# Reading the interface of a minibinder for EutP

The starting design is a helical minibinder of 67 residues, and its target is the ethanolamine utilization protein EutP from Secundilactobacillus.

Target: MGKRPMFVGPIGCGKTSLIQRLTDQTYHYNKTQSIEYIQDYIDTPGEFIEHRRMYTNIATTGMEASVIVIIQAVNDSRLIFPEGFSTMFSSPAIGVVNKIDLIDNDTKSADFQRVAGQLKRAGATTIVPVSALKATNIDQLSQQIHAHLTSKDWDVKQ

Starting design: SEELRREFEEIIRRMKENGALPGLVRFFKEQYEIFKDDEKDLREWMKDFRKLFRKFMRLKEEERRNQ

Structure prediction before any mutation:
């Protein structure tokens, strides 16, 4: 089964910056443990989720993932992830609402609730508000991702 | 074409026999319905579906060897 998180999100969602923040945090943690978290991850081209034909390619890529991270910026008004999107995967989905700095971190705002609702209907079991730009809640997202990874941490640490 | 439809159904059958989740099977049946009315679209989509099927079977074989 997959040991890597898979990141899915449209162009402009901040996926690359978010992955970089997560990689930096994992690197610091793993430096003393000789284990690599989130250094080895599955990325998808941002344009893939915008095209229904490419969903088969996303499904193929996601077969090796231990958790599916679906990302939408709070200021993106499009319906990106269709209802039930996560049912194609055997692994759970985490919904990430990025760019919350644009709404002053106000998760009660209409924009946040709209995007979070879309991600929940897509099948995300957890919603994490973040700002990759400001490094807001990156530790919380990392903790959620690591909780779903097929763990060799236990085996390697021993 | 009927040939592509038969191939699609055979791949679905084999995936179900090898433990494909109901949600994944439903997803591909829905995808097939989107593309079936345009033979060119269906042929192109079937290329991607075949790639997925080969990867699915490869991963299932690996799981059996690691037990």
């Amino acid at each position: 089964m997959g040991k890597r998180p898979m990141f899915v999100g449209p162009i402009g969602c901040g996926k690359t910056s978010l992955i970089q923040r997560l990689t930096d945090q994992t690197y610091h943690y793993n430096k003393t443990q000789s284990i690599e978290y989130i250094q080895d991850y599955i990325d998808t081209p941002g344009e893939f989720i915008e095209h229904r034909r490419m969903y088969t390619n996303i499904a193929t890529t996601g077969m090796e993932a231990s958790v599916i991270v679906i990302i939408q910026a709070v200021n993106d008004s499009r319906l990106i992830f269709p209802e039930g999107f996560s049912t194609m995967f055997s692994s759970p989905a985490i919904g990430v609402v990025n760019k919350i700095d644009l709404i002053d971190n106000d998760t009660k705002s209409a924009d946040f609730q709209r995007v979070a609702g879309q991600l929940k209907r897509a099948g995300a079991t957890t919603i994490v508000p973040v700002s990759a730009l400001k490094a807001t809640n990156i530790d919380q997202l990392s903790q959620q991702i690591h909780a779903h990874l097929t763990s060799k941490d236990w085996d390697v640490k021993q | 074409s009927e040939e592509l439809r038969r191939e699609f159904e055979e791949i679905i059958r084999r995936m179900k026999e090898n433990g494909a989740l109901p949600g994944l099977v439903r997803f591909f049946k829905e995808q097939y319905e989107i593309f079936k009315d345009d033979e060119k679209d269906l042929r192109e989509w079937m290329k991607d579906f075949r790639k997925l099927f080969r990867k699915f079977m490869r991963l299932k074989e690996e799981e059996r060897r690691n037990q």

The binder's second and third helices lie against a target helix running from Arg52 to Glu64. Binder Leu24 and Phe27 also reach target Met88, while binder Leu21 rests on Ser90 in the adjoining target loop. Salt bridges join binder Asp41 and Glu44 to target Arg53, and binder Lys55 to target Glu64.

All structures and outcomes here are computed predictions, untested by experiment. Each step changes the binder and compares the result with the working design, the best so far.

## The edges of the site

Q: Do Leu21Pro, Gln31Glu and Arg43Glu make this a better binder in the prediction?

A: No, it is about the same, so the starting design stays. Pro21 extends the loop contact from target Ser90 to Met88 and Phe89, Glu31 turns a faint contact into a salt bridge with target Arg52, and position 43 remains off the interface. Binder Gly23 gains a backbone hydrogen bond to target Thr87, but Trp45 loses its bond to target Thr56. These effects may cancel.

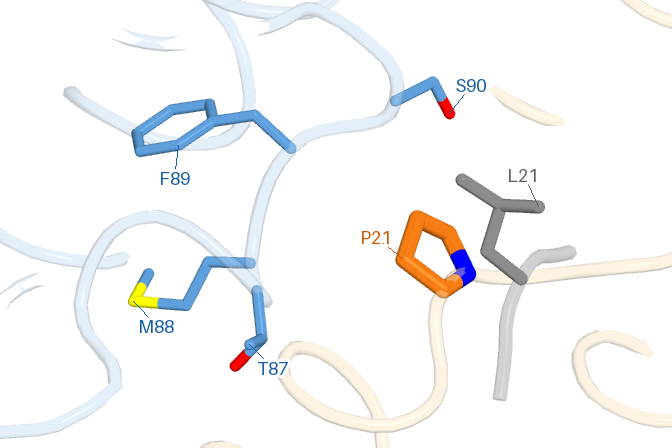
Leu21Pro beside target Thr87 through Ser90, with the old side chain gray, the new one orange and target residues blue. These views use one predicted model apiece and draw its polar contacts as dashes; the text counts only contacts that most of the models share.

Q: Is the Glu44Lys, Lys55Tyr variant predicted to bind worse than the working design?

A: Yes, far worse, and it has no reliable pose. Both original residues formed salt bridges. Lys44 would put a positive charge near target Arg53, and Tyr55 lacks the charge to pair with target Glu64, so either could be responsible.

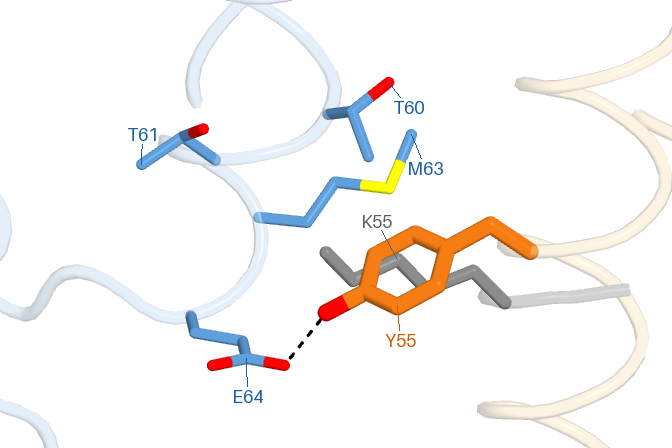
Lys55Tyr with target Thr60, Thr61, Met63 and Glu64.

## The aromatic residues and their neighbors

Q: Do Phe27Val, Phe35Leu and Glu63Ile strengthen predicted binding?

A: No, it gets weaker, and the binder's placement becomes uncertain. Phe27 lay against target Tyr55 and Met88, and Phe35 against target Arg53; smaller side chains may not cover those surfaces. Binder Glu63 had no lasting contact.

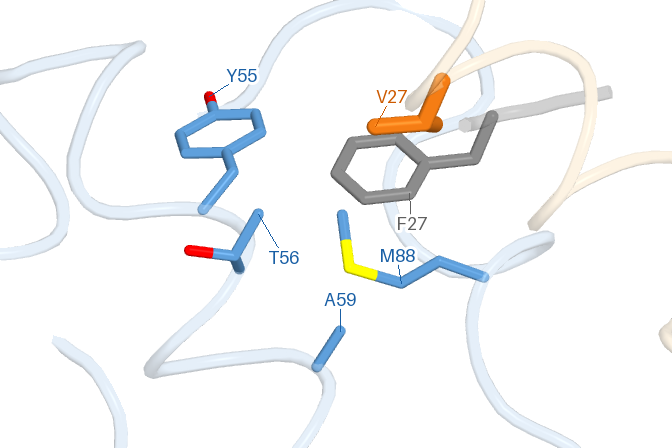
Phe27Val with target Tyr55, Thr56, Ala59 and Met88.

Q: Would Phe27Leu, Leu59Phe and Glu63Asp be a gain or a loss for modelled binding?

A: A loss, with no dependable pose. Leu27 stays hydrophobic but lacks a flat ring to lay against target Tyr55. Phe59 may be too bulky where leucine met target Met63 and Glu64.

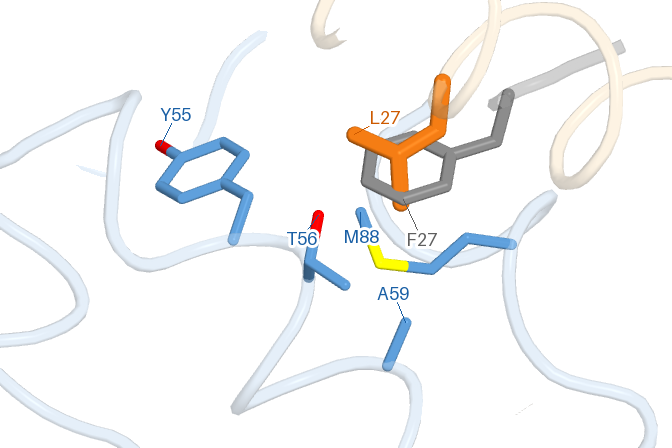
Phe27Leu with target Tyr55, Thr56, Ala59 and Met88.

Q: Claim: the Phe27Ala, Gln31Asp, Trp45Phe variant and the working design are predicted to bind about equally. True or false?

A: False; the variant fares worse and cannot be placed with confidence. Ala27 removes the ring that met target Tyr55 and Met88, and Phe45 lacks the NH that tryptophan can offer target Thr56. Asp31 shortens a residue that only grazed the target.

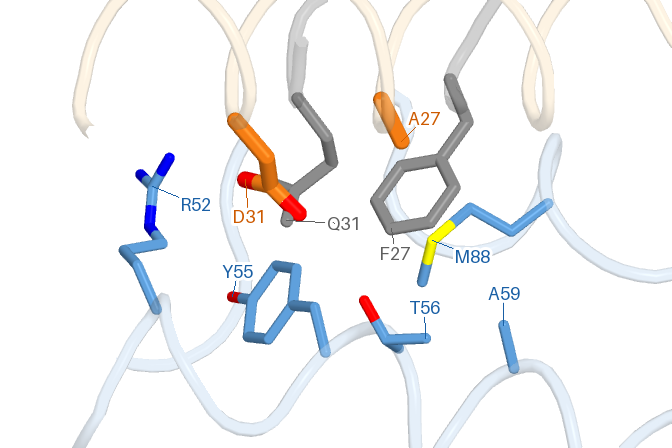
Phe27Ala and Gln31Asp with target Arg52, Tyr55, Thr56 and Met88.

Q: Do Phe27Trp, Phe28Tyr and Glu63Ile make a better predicted binder?

A: No, a far worse one, without a settled pose. Both enlarged rings replace interface residues, Phe28 having rested on target Thr56. Crowding or a buried hydroxyl could explain the loss.

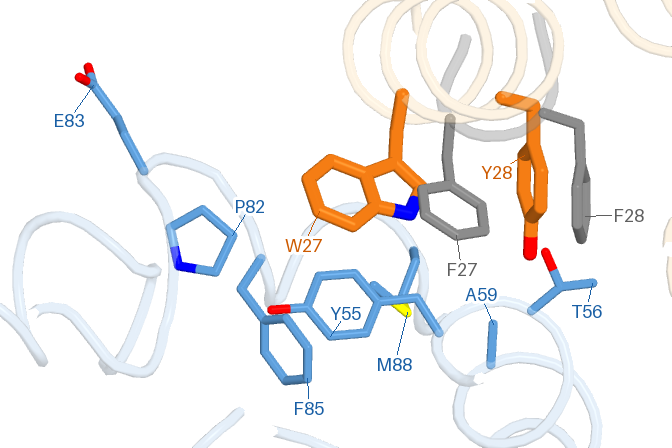
Phe27Trp and Phe28Tyr with target Tyr55, Thr56, Phe85 and Met88.

Q: Is the Trp45Tyr, Asp48Ile, Leu52Met variant expected to bind worse than the working design?

A: Yes, much worse, and its position is unresolved. All three original residues met target Thr56, with Leu52 also covering target Ala59, Thr60 and Met63. Reshaping them together may spoil the fit around that threonine.

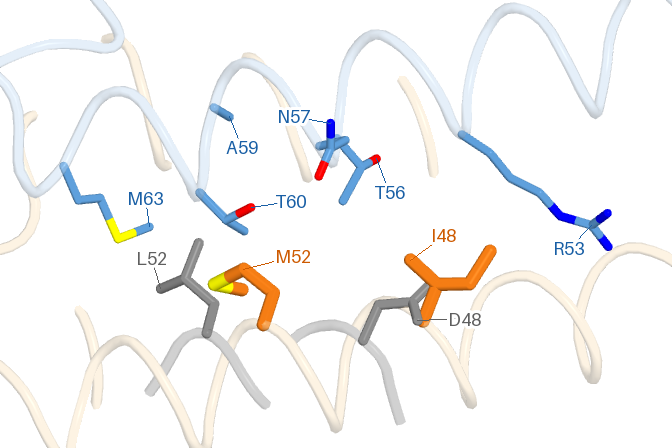
Leu52Met and Asp48Ile with target Arg53, Thr56, Thr60 and Met63.

Q: Do Phe27Pro and Phe28Tyr strengthen binding in the model?

A: No, it weakens greatly, and no trustworthy pose emerges. Proline removes the ring facing target Tyr55 and Met88 and probably distorts the binder's second helix. The hydroxyl on Tyr28 may contribute too.

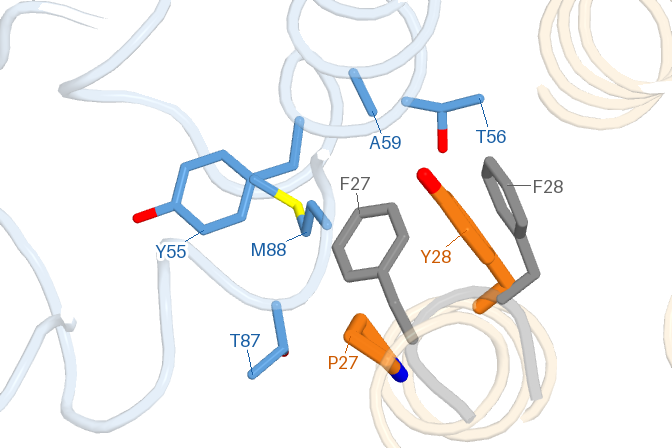
Phe27Pro and Phe28Tyr with target Tyr55, Thr56, Thr87 and Met88.

Q: Would Phe35Tyr, Leu52Gly and Glu63Met be a predicted gain or loss?

A: A loss, with the pose in doubt. Gly52 removes the whole side chain that lay across target Thr56 to Met63 and may loosen the third helix. Tyr35 adds a hydroxyl near target Arg53, an effect that cannot be separated here.

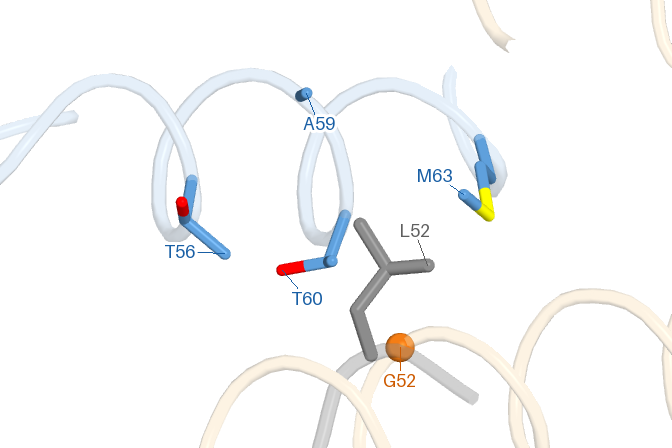
Leu52Gly with target Thr56, Ala59, Thr60 and Met63.

Q: Claim: the Gly23Met, Phe35Asp, Phe56Leu variant matches the working design in computed binding. True or false?

A: False; it is far worse and has no clear placement. Met23 adds bulk where glycine skimmed target Thr87 and Met88. Asp35 and Leu56 remove rings from target Arg53 and Met63, respectively. Any of these could disturb the fit.

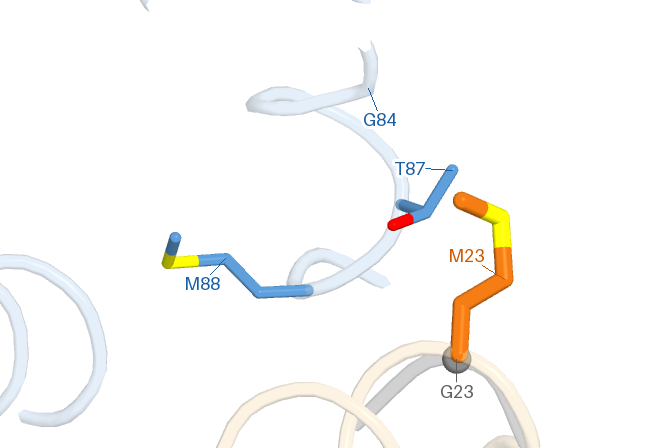
Gly23Met with target Gly84, Thr87 and Met88, the variant laid onto the earlier design's pose.

Q: Do Phe27Arg and Phe28Tyr make a better binder in the model?

A: No, a much worse one, again with an uncertain pose. Arg27 brings a charge to the largely nonpolar patch at target Tyr55 and Met88, which is probably costly, though Tyr28 is also a suspect. The starting design is still the working design.

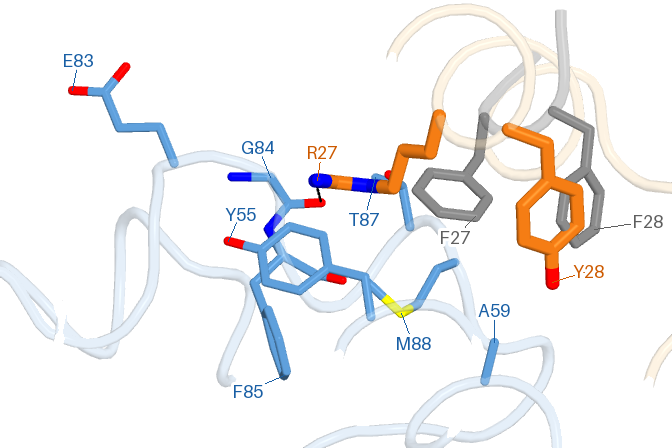
Phe27Arg and Phe28Tyr with target Tyr55, Ala59, Phe85 and Met88.

## Along the target helix

Q: Is the Leu21Val, Asp41Glu, Leu52Ala variant predicted to bind worse than the working design?

A: No, it is better, and becomes the working design. All three positions actually touch less: Val21 brushes the target loop, Glu41 gives up the salt bridge to target Arg53, and Ala52 only grazes target Thr60 and Met63. However, binder Phe27 gains target Ala59, Phe28 moves from target Thr56 to Met63, and Lys55 also reaches that methionine. Alanine may let the helices settle closer while supporting a helix better than glycine does, though no change is isolated.

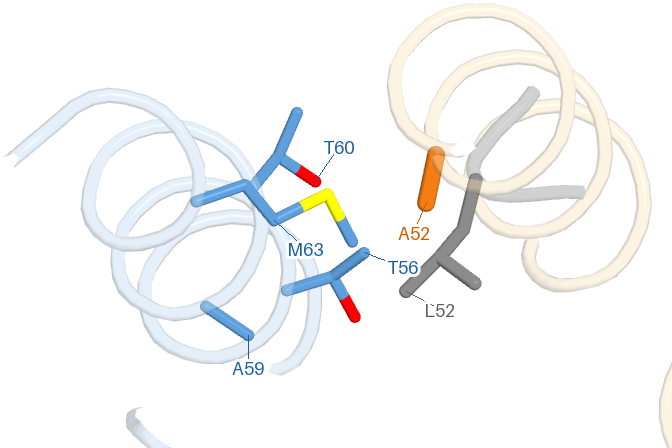
Leu52Ala with target Thr56, Ala59, Thr60 and Met63.

Q: Do Phe28Leu and Glu63Ile strengthen predicted binding?

A: No, it gets weaker. Leu28 loses the ring's contact with target Met63 and just skims Thr56. Binder Gln31 gains a hydrogen bond to target Thr56, and Phe35 shifts from target Arg52 to Arg53, without making up the difference. Since binder position 63 stays off the interface, the missing ring is the likelier cause.

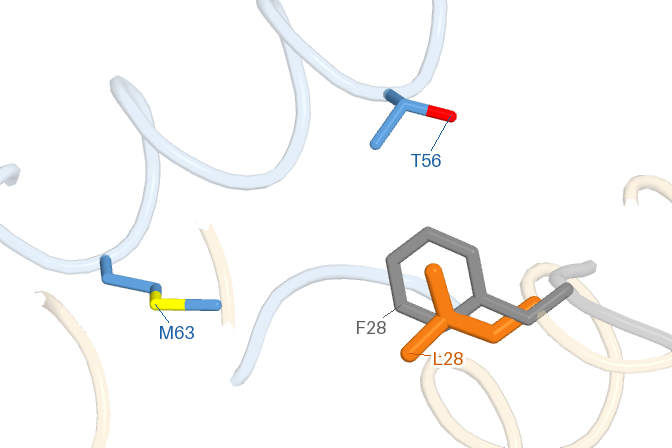
Phe28Leu with target Thr56 and Met63.

Q: Would Lys16Glu and Gln31Glu be a gain or a loss for modelled binding?

A: A gain, and both are carried forward. Glu31 replaces a glancing contact with packing and a salt bridge to target Arg52, although binder Arg26 loses its hydrogen bond to target Thr87. Position 16 makes no steady contact, so the bridge is the likelier benefit. The same bridge appeared in the first step without a net gain, so context seems to matter.

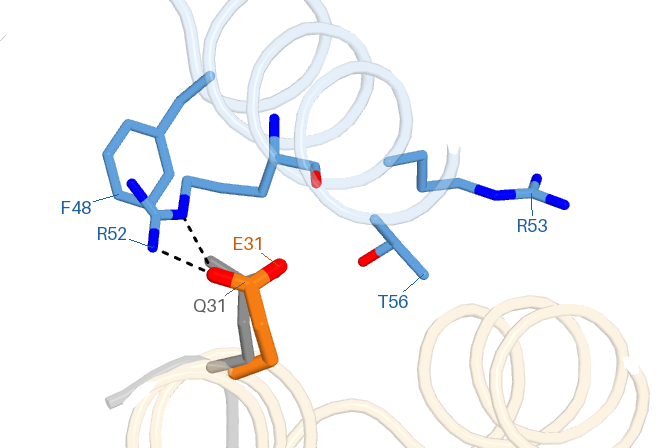
Gln31Glu with target Phe48, Arg52, Arg53 and Thr56.

## Around the two methionines

Q: Claim: the Leu24Ile, Arg26His, Leu59Arg variant is expected to bind about as well as the working design. True or false?

A: False; it is far worse, with no dependable pose. Arg59 might seem suited to target Glu64, but it replaces a leucine that also covered target Met63. Ile24 alters the shape facing target Met88, while Arg26 had only a marginal contact to lose.

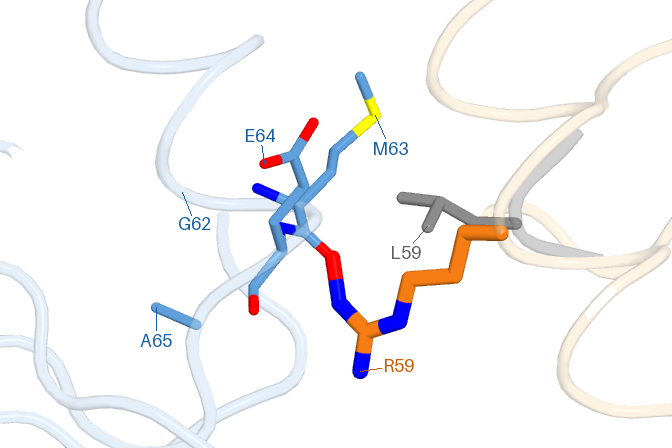
Leu59Arg with target Gly62, Met63, Glu64 and Ala65.

Q: Do Leu24Arg, Glu44Phe and Lys55Arg make a better predicted binder?

A: No, a far worse one. Arg55 keeps lysine's contacts, and Phe44 grazes target Arg53 as glutamate did. Arg24 trades packing on target Met88 for a hydrogen bond to its backbone and contact with Met63, so a charge between the methionines may be the problem. Binder Ala52 also loses target Thr60, and binder Arg58 loses a salt bridge the working design makes to target Glu64.

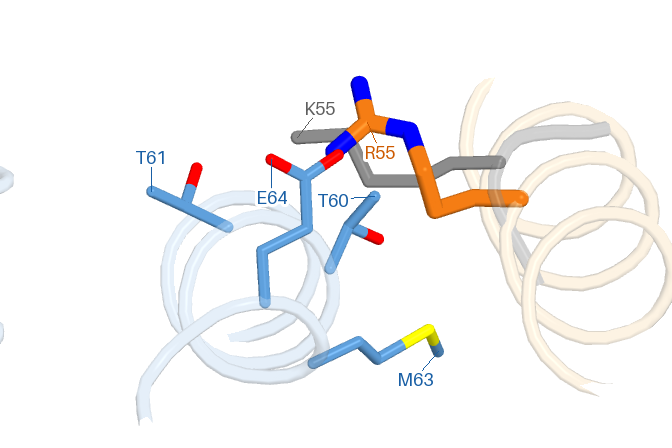
Lys55Arg with target Thr60, Thr61, Met63 and Glu64.

Q: Is the Val21Tyr, Trp45Asn, Leu59Gly variant predicted to bind worse than the working design?

A: Yes, far worse. Tyr21 grips more of the target loop, with hydrogen bonds to the backbone of Thr87 and Phe89. But Asn45 loses the bond to target Thr56, Gly59 loses target Met63 and Glu64, and binder Leu24, Phe56 and Arg58 let go of their partners. The loop contacts, and a new one from binder Phe49 to target Thr56, apparently cannot compensate.

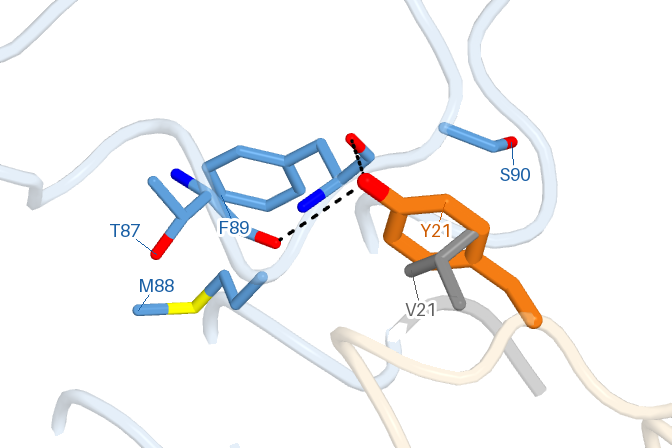
Val21Tyr with target Thr87, Met88, Phe89 and Ser90.

## Near Arg52 and Thr56 of the target

Q: Do Phe27Tyr, Glu44Ser and Ala52Val strengthen computed binding?

A: No, it becomes much weaker. Tyr27 hydrogen-bonds to target Thr56 and the backbone of Arg52 but leaves target Ala59 and Met88. Ser44 bonds to target Arg53, while Val52 only brushes the helix where alanine rested on target Thr60. Binder Trp45 loses its hydrogen bond, Lys55 its contact with target Met63, and Arg58 its salt bridge. The new polar bonds seem a poor exchange.

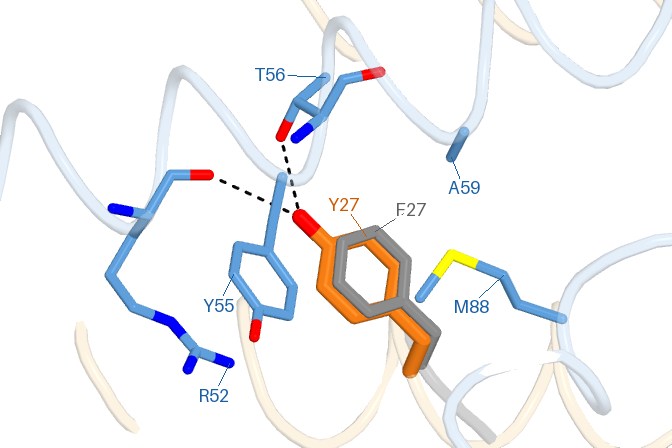
Phe27Tyr with target Arg52, Tyr55, Thr56, Ala59 and Met88.

Q: Would Met15Leu, Phe35Tyr and Phe49Leu be a predicted gain or loss?

A: A gain, and all three are kept. Leu15 stays off the interface, Leu49 just reaches target Thr56, and Tyr35 only grazes target Arg53, where phenylalanine lay on target Ile49, Arg52 and Arg53. Binder Glu30 gains a salt bridge to target Arg52, while Arg58 and Leu59 lose target Glu64. The new bridge may help, but the contacts do not clearly explain the gain.

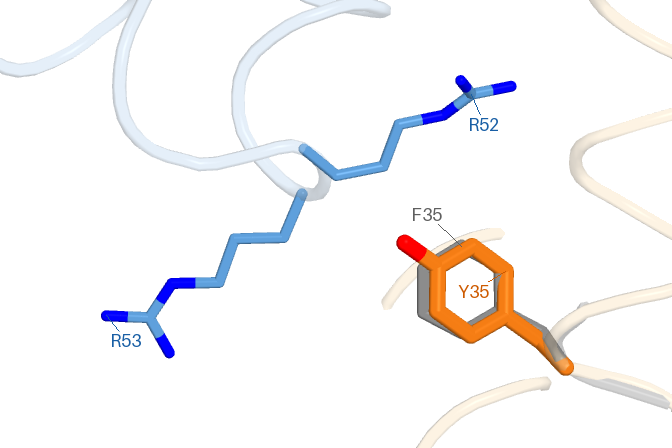
Phe35Tyr with target Arg52 and Arg53, the old binder laid onto the new pose.

## What the target favors

The best design carries Met15Leu, Lys16Glu, Leu21Val, Gln31Glu, Phe35Tyr, Asp41Glu, Phe49Leu and Leu52Ala. It is predicted to bind far better than the starting design, with a confidently modelled interface.

Final design: SEELRREFEEIIRRLEENGAVPGLVRFFKEEYEIYKDDEKELREWMKDLRKAFRKFMRLKEEERRNQ

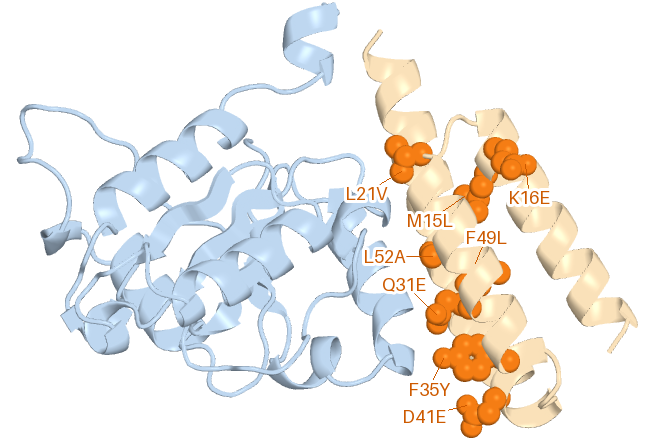
The final complex, with the target pale blue, the binder pale orange and side chains that differ from the start as orange spheres.

The predictions favor a hydrophobic center. Binder Phe27 lies on target Tyr55, Thr56 and Met88, Leu24 covers target Met88, and Phe56 and Leu59 cover target Met63. Binder Trp45 hydrogen-bonds to target Thr56, with Asp48 packed alongside, and Val21 rests on target Ser90. Alanine at binder position 52 appears to leave useful room.

At the edges, they favor complementary charges: binder Glu30 and Glu31 pair with target Arg52, which Ile34 also touches, and binder Lys55 pairs with target Glu64. Salt bridges to target Arg53 appear dispensable.

They argue against replacing binder Phe27, Phe28, Trp45 or Leu59, putting charge against the target's methionines, placing glycine or proline in the contact helices, and trading hydrophobic packing for extra hydrogen bonds. Because every step combined changes, these preferences are inferences rather than isolated effects.